The starting design is a 92-residue minibinder against BetI, an HTH-type transcriptional regulator from Pseudomonadota. It lays two helices and a loop across a helical, arginine-rich face of the target.

Target sequence: MPKVGMQPVRRRQLIDATIETIHSHGFADTTIARISKTAGMSSGIISHYFGGKNALLEATMRSLMQDLRNDYLVRLATAKTPIDRLEAIINTNFNEEQFTPQVTVAWLSFWAQVPFSDALRRLNNIYFQRLASNLRHELRQLTTEECADDISAAIAAMVDGIWVRTGLSRGKADIGGARKMVLGTLRLYLANSPAR

Starting design: MVPEYYRKDVLKGLKIWYKFLKEEMADKGKSVKDATLEEQEEAYEYFLLLLPTYGDKKVAKYVVEEFEKLLKEKGIPMSEEILKQMKKDFGV

Computed backbone of the complex, before any changes:
């Protein structure tokens, strides 16, 4: 039989262990040995599938991005209007499972590595494009193309900034406050822009 | 028909996806044409991250059609299982 890849359950355990290890020790002091101990896996198996901690960070961030997408799809299923879908986008970016001290620190660690790795930069570019594109698609149904472009860029930057500030604080992630701030700002933009 | 501004966003996303795949394969000394099943699955994961399912059936259909066109144009392999999953994911 041909060799198969890592089982999905073990891959998830490894992702969770990576996030926890980064949160506990910082990325610089994160090692494959520390991750393997937290995950209950051999260092040799982890090294075989990933090769090193940067590749594991990439796999971790890809998994977190997939989790955000899956949460969005759930919320999208009950969204009826462009406003509903904008709210779904914002609520996804500040959801109970993802907007946590552990995950925000993982994103900070990822962003710190992005300038120095072509692979991580390519992955981050996908994240930026997805957020901007989802916002712009709905906004173009509500206002002019120029306003939709401007508002989507501003809201995306605000989302990223809140994640940065939350990760830096290492304190409680204020989901309700984040949602209120971004949704409130979005509503002000729409109230002061041409209707479509 | 799908509005032009949305078509532009989809085509831009597909260009970014293709560039991503080409660079990932080149790092391994490989052409996109030689992607293994595991590499195809990873490429599809990135496609889903980049071009998520939209709530409009016409748009979802356009995304799938343009993706399939790109695969054919560039000779990028995608297994029957992945293509079936894509149509399920996009509701087409």
């Amino acid at each position: 039989m041909p060799k198969v890849g890592m089982q999905p359950v073990r891959r998830r355990q490894l992702i969770d262990a990576t996030i926890e290890t980064i949160h506990s020790h910082g990325f610089a002091d994160t090692t494959i040995a520390r991750i393997s101990k937290t995950a209950g896996m051999s260092s040799g198996i982890i090294s075989h599938y990933f090769g090193g901690k940067n590749a594991l960070l990439e796999a971790t961030m890809r998994s977190l991005m997939q989790d955000l997408r899956n949460d969005y799809l759930v919320r999208l299923a009950t969204a009826k209007t462009p406003i509903d879908r904008l709210e779904a986008i914002i609520n996804t970016n500040f959801n109970e499972e993802q907007f946590t001290p552990q995950v925000t620190v993982a994103w900070l660690s990822f962003w710190a590595q992005v300038p120095f790795s072509d692979a991580l930069r390519r992955l981050n570019n996908i994240y930026f494009q997805r957020l901007a594109s989802n916002l712009r698609h709905e906004l173009r149904q509500l206002t002019t193309e120029e306003c939709a472009d401007d508002i989507s860029a501003a809201i995306a930057a605000m989302v990223d900034g809140i994640w940065v500030r939350t990760g830096l604080s290492r304190g409680k992630a204020d989901i309700g406050g984040a949602r209120k701030m971004v949704l409130g700002t979005l509503r002000l933009y729409l109230a002061n822009s041409p209707a479509r | 028909m799908v509005p032009e501004y949305y078509r532009k966003d989809v085509l831009k996303g597909l260009k970014i996806w293709y560039k991503f795949l080409k660079e990932e394969m080149a790092d391994k000394g490989k052409s996109v044409k030689d992607a293994t099943l595991e590499e195809q699955e990873e490429a599809y994961e990135y496609f889903l991250l980049l071009l998520p399912t939209y709530g409009d059936k016409k748009v979802a259909k356009y995304v799938v059609e343009e993706f399939e066109k790109l695969l054919k144009e560039k000779g990028i392999p995608m297994s029957e299982e992945i293509l079936k999953q894509m149509k399920k994911d996009f509701g087409v």

On binder helix 1, Asp9 pairs with target Arg136 and Arg140, while Glu23, Glu24 and Asp27 gather around target Arg122. On helix 2, Tyr46, Leu49 and Leu50 cover a patch that includes target Met65, Leu123 and Ile126. All structures and binding outcomes here are computational estimates, and none has been measured. Each trial makes one change to the template, the best design so far.

Trial 1 is p.Glu45Asp. Binder Glu45, in helix 2, forms a salt bridge with target Arg62 and a hydrogen bond with Gln66. Modelled in complex, the variant seems no different as a binder, and the template stays. The shorter aspartate only grazes both partners, which suggests that these polar contacts add little.

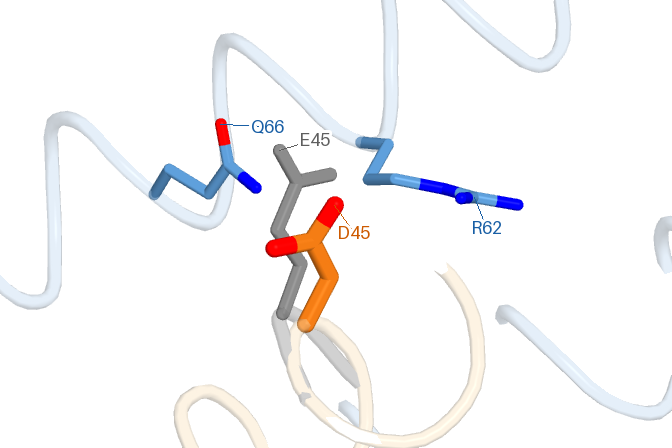
The p.Glu45Asp change, with the old side chain in gray, the new one in orange, and target Arg62 and Gln66 in blue. Throughout, dashed lines are the polar contacts of just the one model drawn; the discussion ignores those that don't recur across predictions.

Trial 2 is p.Lys12Arg, in helix 1, where the lysine brushes target Gln129. The variant is predicted to perform like the template and is set aside. The arginine lies near the like charges of target Arg136 and Arg140, while binder Tyr5 and Leu50 gain packing on target Glu145 and Gln129, respectively. These effects may cancel, or each may be small.

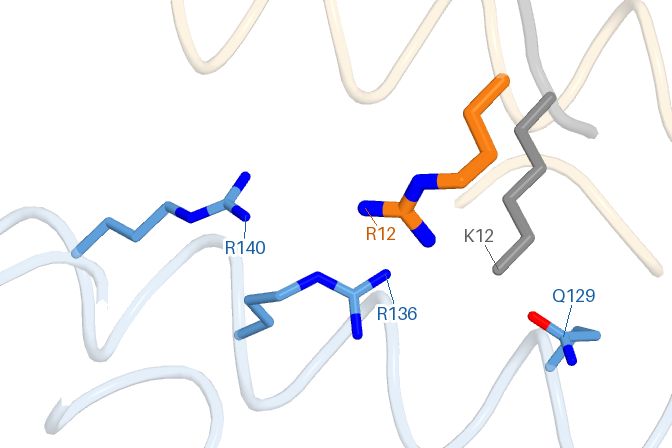
The p.Lys12Arg change beside target Gln129, Arg136 and Arg140.

Trial 3 is p.Phe20Tyr. The phenylalanine, in helix 1, rests against target Arg122. The result is a predicted gain in affinity, and the variant becomes the template. Tyrosine keeps that contact, packs against target Ile126 and hydrogen-bonds to Asn125. The added hydroxyl probably anchors the ring at the polar edge of the patch. The gain comes even though binder Asp9 loses its bridge to target Arg136 and binder Ile16 leaves target Gln129.

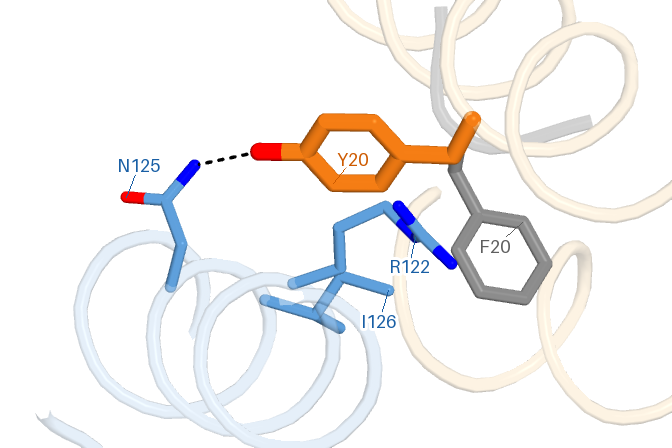
The p.Phe20Tyr change with target Arg122, Asn125 and Ile126.

Trial 4 is p.Glu24Lys, at a helix 1 glutamate close to another acid, target Glu58. Predicted binding moves downward, so the glutamate stays. The lysine forms a salt bridge with Glu58 but also approaches target Arg62, and binder Tyr20 loses its hydrogen bond to target Asn125. New contacts farther along helix 1 do not compensate. A positive charge seems to cost more among these arginines than one ion pair returns.

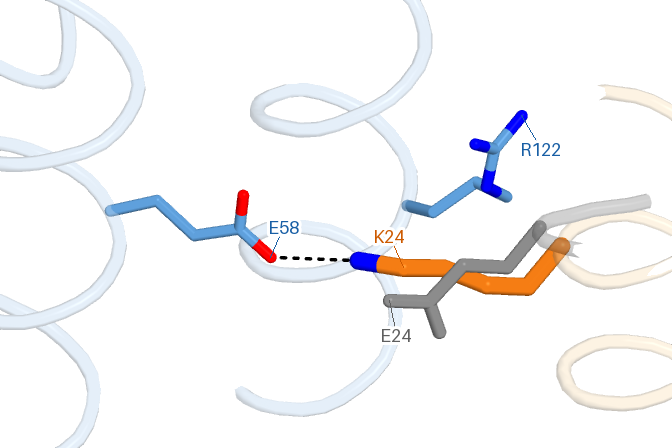
The p.Glu24Lys change with target Glu58 and Arg122.

Trial 5 is p.Glu38Trp, at a helix 2 position with no lasting contact with the target. The change appears inconsequential for predicted binding and is not kept. The indole lies against target Gly5 and Tyr49, and binder Tyr54 gains a hydrogen bond to target Ser133. Extra contact at this edge of the interface apparently offers little.

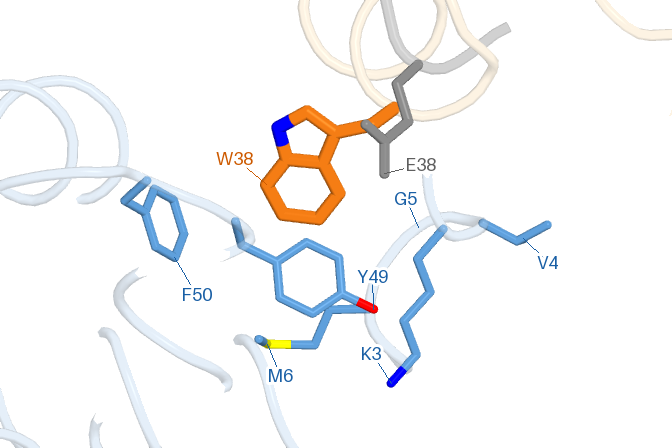
The p.Glu38Trp change near target Val4, Gly5, Tyr49 and Phe50.

Trial 6 is p.Leu50Lys. This helix 2 leucine packs against target Ile126 and shares a backbone hydrogen bond with Arg130. As modelled, the variant seems a far weaker binder, and it is dropped. It cannot be placed reliably on the target, so its contacts are unknown. A plausible cause is that a positive charge now meets a hydrophobic patch flanked by arginines.

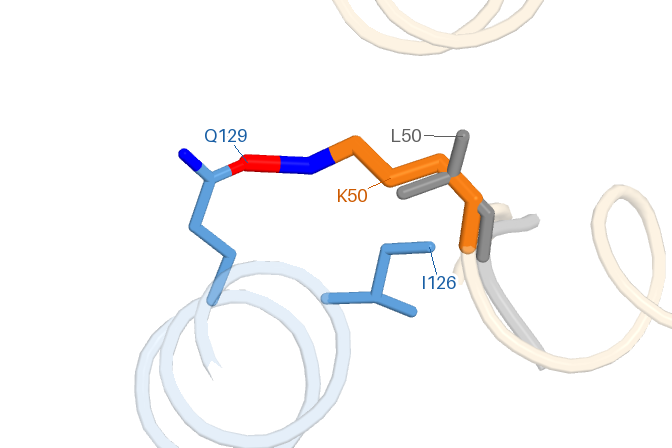
The p.Leu50Lys change with target Ile126 and Gln129.

Trial 7 is p.Glu38Asp, again at the helix 2 glutamate that has no steady partner. By calculation the binder performs like the template, which stands. The aspartate just reaches target Val4, and binder Glu24 gains packing against target Arg122. With both a small acid and a large aromatic tolerated, this position probably bears little load.

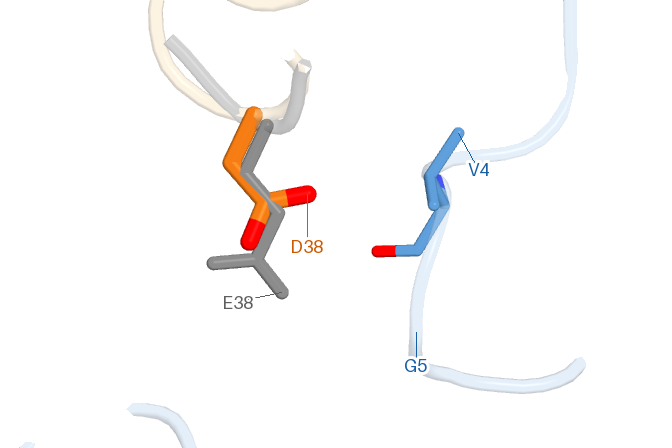
The p.Glu38Asp change near target Val4 and Gly5.

Trial 8 is p.Glu23Ser. Binder Glu23, in helix 1, lies along target Arg122 and forms a salt bridge with it. The variant shows a large loss in computed affinity and is discarded. Serine still touches the arginine but cannot pair with its charge, and binder Tyr20 loses its bond to target Asn125. These losses likely outweigh the contacts gained by binder Tyr5, Tyr6 and Asp9 at the other end of the helix.

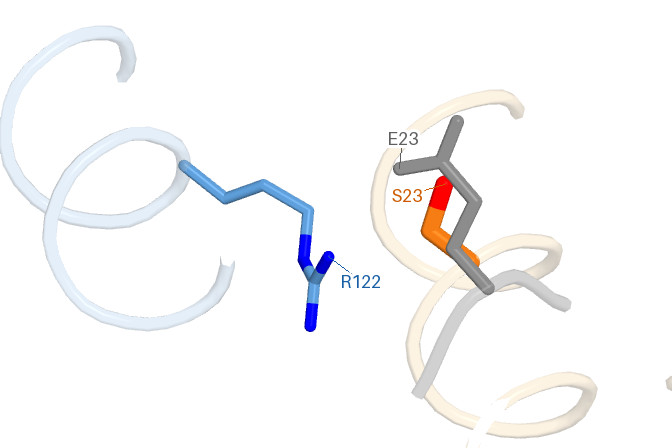
The p.Glu23Ser change beside target Arg122.

Trial 9 is p.Gly13Glu, at a helix 1 glycine that makes no consistent target contact. The direction of predicted binding is upward, and the change joins the template. The glutamate forms a salt bridge with target Arg130, and binder Tyr54 gains a hydrogen bond to target Ser133. The likely benefit is a new charge pair at no cost to an existing side chain. Replacing glycine may also steady the helix.

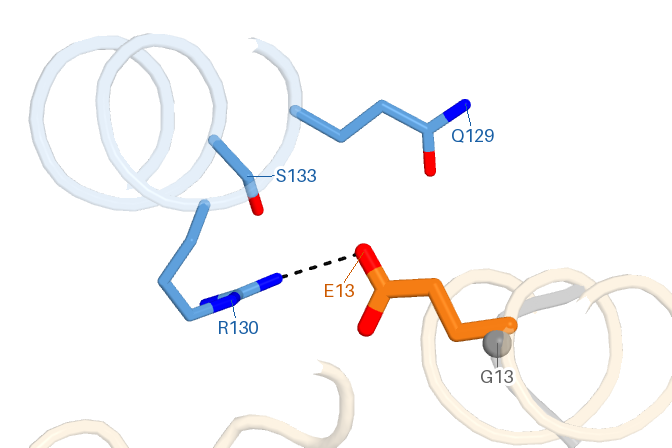
The p.Gly13Glu change with target Gln129, Arg130 and Ser133.

Trial 10 is p.Gly55Pro, in the loop after helix 2, where the glycine skims target Leu76. In the model the change appears to leave binding as it is, and it is not carried forward. Proline sits against Leu76 and helix 1 picks up contacts, while the hydrogen bond to target Ser133 passes from binder Tyr54 to Glu13. The rearrangement may amount to an even trade.

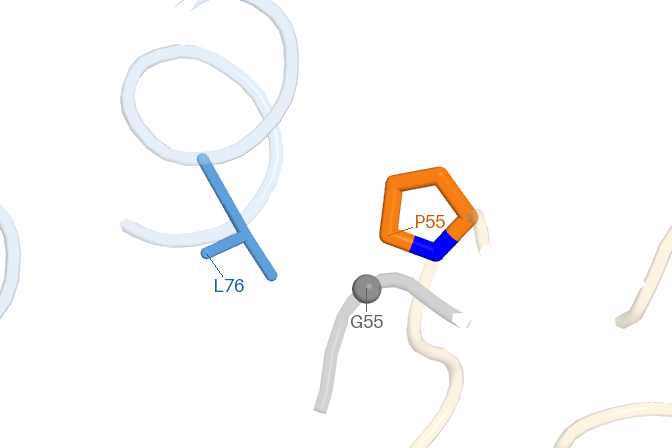
The p.Gly55Pro change beside target Leu76.

Trial 11 is p.Glu23Gln, at the helix 1 glutamate bridged to target Arg122. The modelled variant is seemingly a much weaker binder, so the template holds. Glutamine packs against the arginine without a salt bridge. Binder Tyr6 also loses a hydrogen bond to target His137, although other contacts form. Glutamine is nearly the size of glutamate yet fares as serine does, which points to the negative charge as the feature that matters.

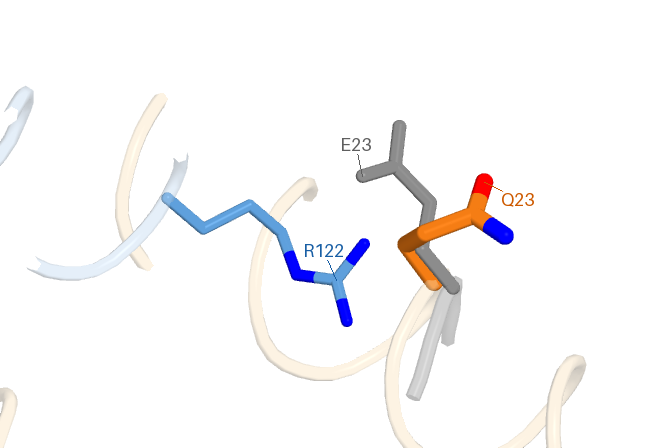
The p.Glu23Gln change beside target Arg122.

Trial 12 is p.Tyr20Trp. The helix 1 tyrosine lies against target Arg122 and Ile126 and hydrogen-bonds to Asn125. The variant is predicted to underperform the template, and tyrosine stays. Tryptophan retains the packing but lacks the hydrogen bond, and gains at binder Glu13, Ile16 and Tyr46 do not make up the difference. Phenylalanine lacks the same bond, so the hydroxyl seems more useful here than a larger ring.

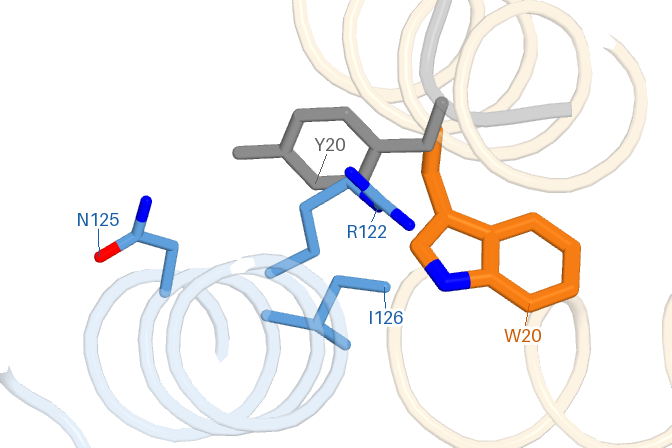
The p.Tyr20Trp change with target Arg122, Asn125 and Ile126.

Trial 13 is p.Glu42Leu. This helix 2 glutamate packs and pairs with target Arg62, but also sits near target Glu58. The calculation gives a gain in affinity, and the variant becomes the template. Leucine gives up the salt bridge and still leans on Arg62. Relief of repulsion from Glu58 may explain the gain, as may a better nonpolar fit along the arginine's carbon chain. The trial does not separate the two.

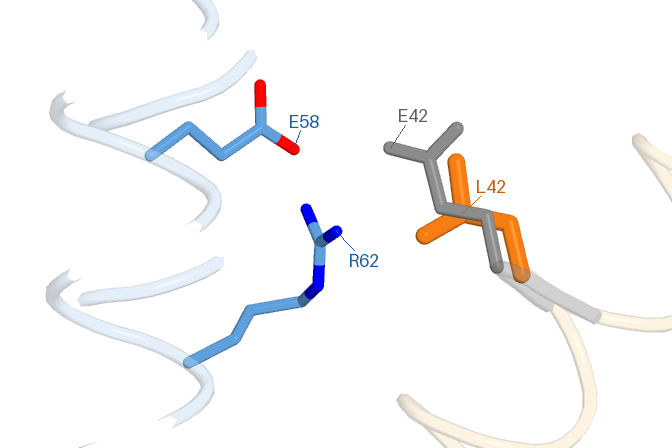
The p.Glu42Leu change with target Glu58 and Arg62.

Trial 14 is p.Pro52Gly, at a loop proline resting on target Arg130. Predicted binding moves in neither direction, and proline is retained. Glycine loses that packing and makes a backbone hydrogen bond to target Arg69. Binder Thr53 settles against target Arg69 and Tyr72, while binder Tyr54 lets go of target Ser133. The loop seems able to exchange one set of contacts for another.

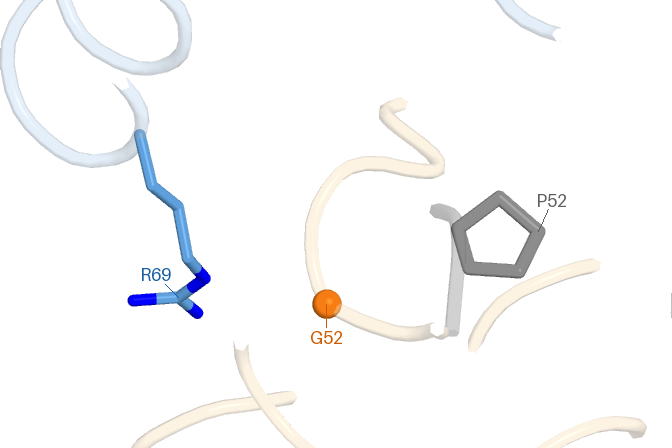
The p.Pro52Gly change near target Arg69, with the old binder laid onto the new pose.

Trial 15 is p.Pro52Ala, at the same proline against target Arg130. The change appears neutral for computed binding and is left out. Alanine keeps the contact, though binder Glu24 no longer packs against target Arg122. Together with the glycine variant, this suggests that the rigid proline ring is dispensable.

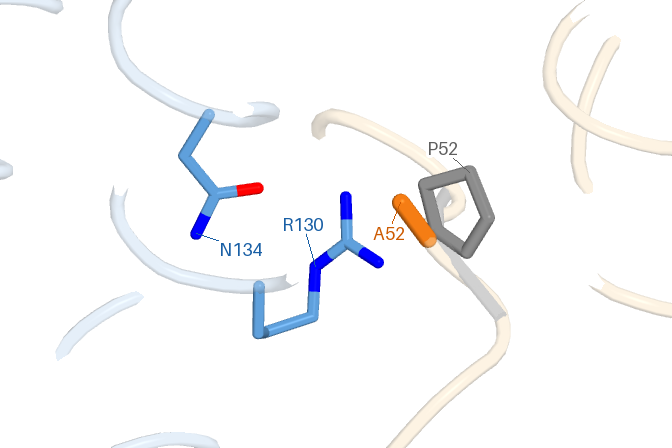
The p.Pro52Ala change with target Arg130 and Asn134.

Trial 16 is p.Glu41Asp, at a helix 2 glutamate without a stable target contact. In the modelled complex the variant seems to bind no differently, and the template is unchanged. The aspartate only brushes target Val4, probably too lightly to matter.

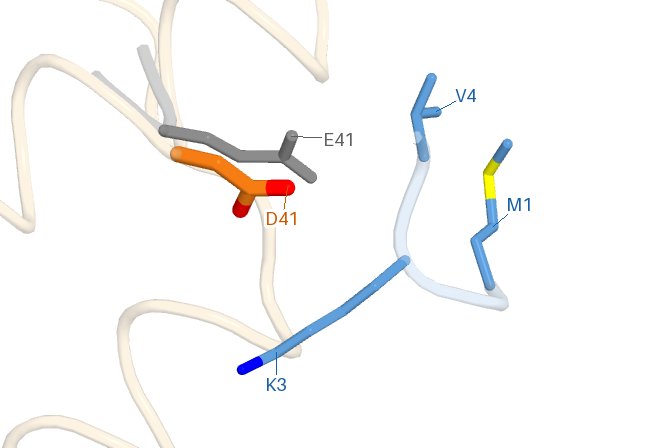
The p.Glu41Asp change near target Met1, Lys3 and Val4.

The best design overall is p.Gly13Glu + p.Phe20Tyr + p.Glu42Leu. It is predicted to bind far better than the starting design, and its interface is modelled with confidence.

Final design: MVPEYYRKDVLKELKIWYKYLKEEMADKGKSVKDATLEEQELAYEYFLLLLPTYGDKKVAKYVVEEFEKLLKEKGIPMSEEILKQMKKDFGV

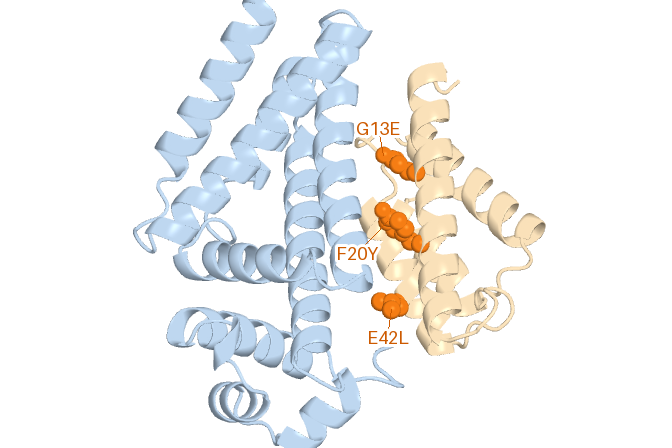
The whole final complex, with the target in pale blue, the binder in pale orange, and the side chains of p.Gly13Glu + p.Phe20Tyr + p.Glu42Leu as orange spheres.

Against this face of BetI, the predictions favor well-placed acids around a hydrophobic center. Binder position 23 needs a negative charge for target Arg122, and glutamate at 13 supplies a partner for target Arg130. Position 20 favors tyrosine, which both packs against target Ile126 and bonds to Asn125. Binder Leu50 is best kept against Ile126. Its neighbors Tyr46 and Leu49 complete the hydrophobic contact, though neither is varied here. At binder position 42, where target Glu58 adjoins Arg62, leucine is preferred to glutamate.

The predictions disfavor neutralizing binder Glu23, replacing Tyr20 with phenylalanine or tryptophan, and placing lysine at 24 or 50. They are indifferent to the changes tried at 12, 38, 41, 45, 52 and 55, even where contacts are added. On this surface they favor a charge that suits all its neighbors, since a salt bridge can be gained in a poorer variant and lost in a better one.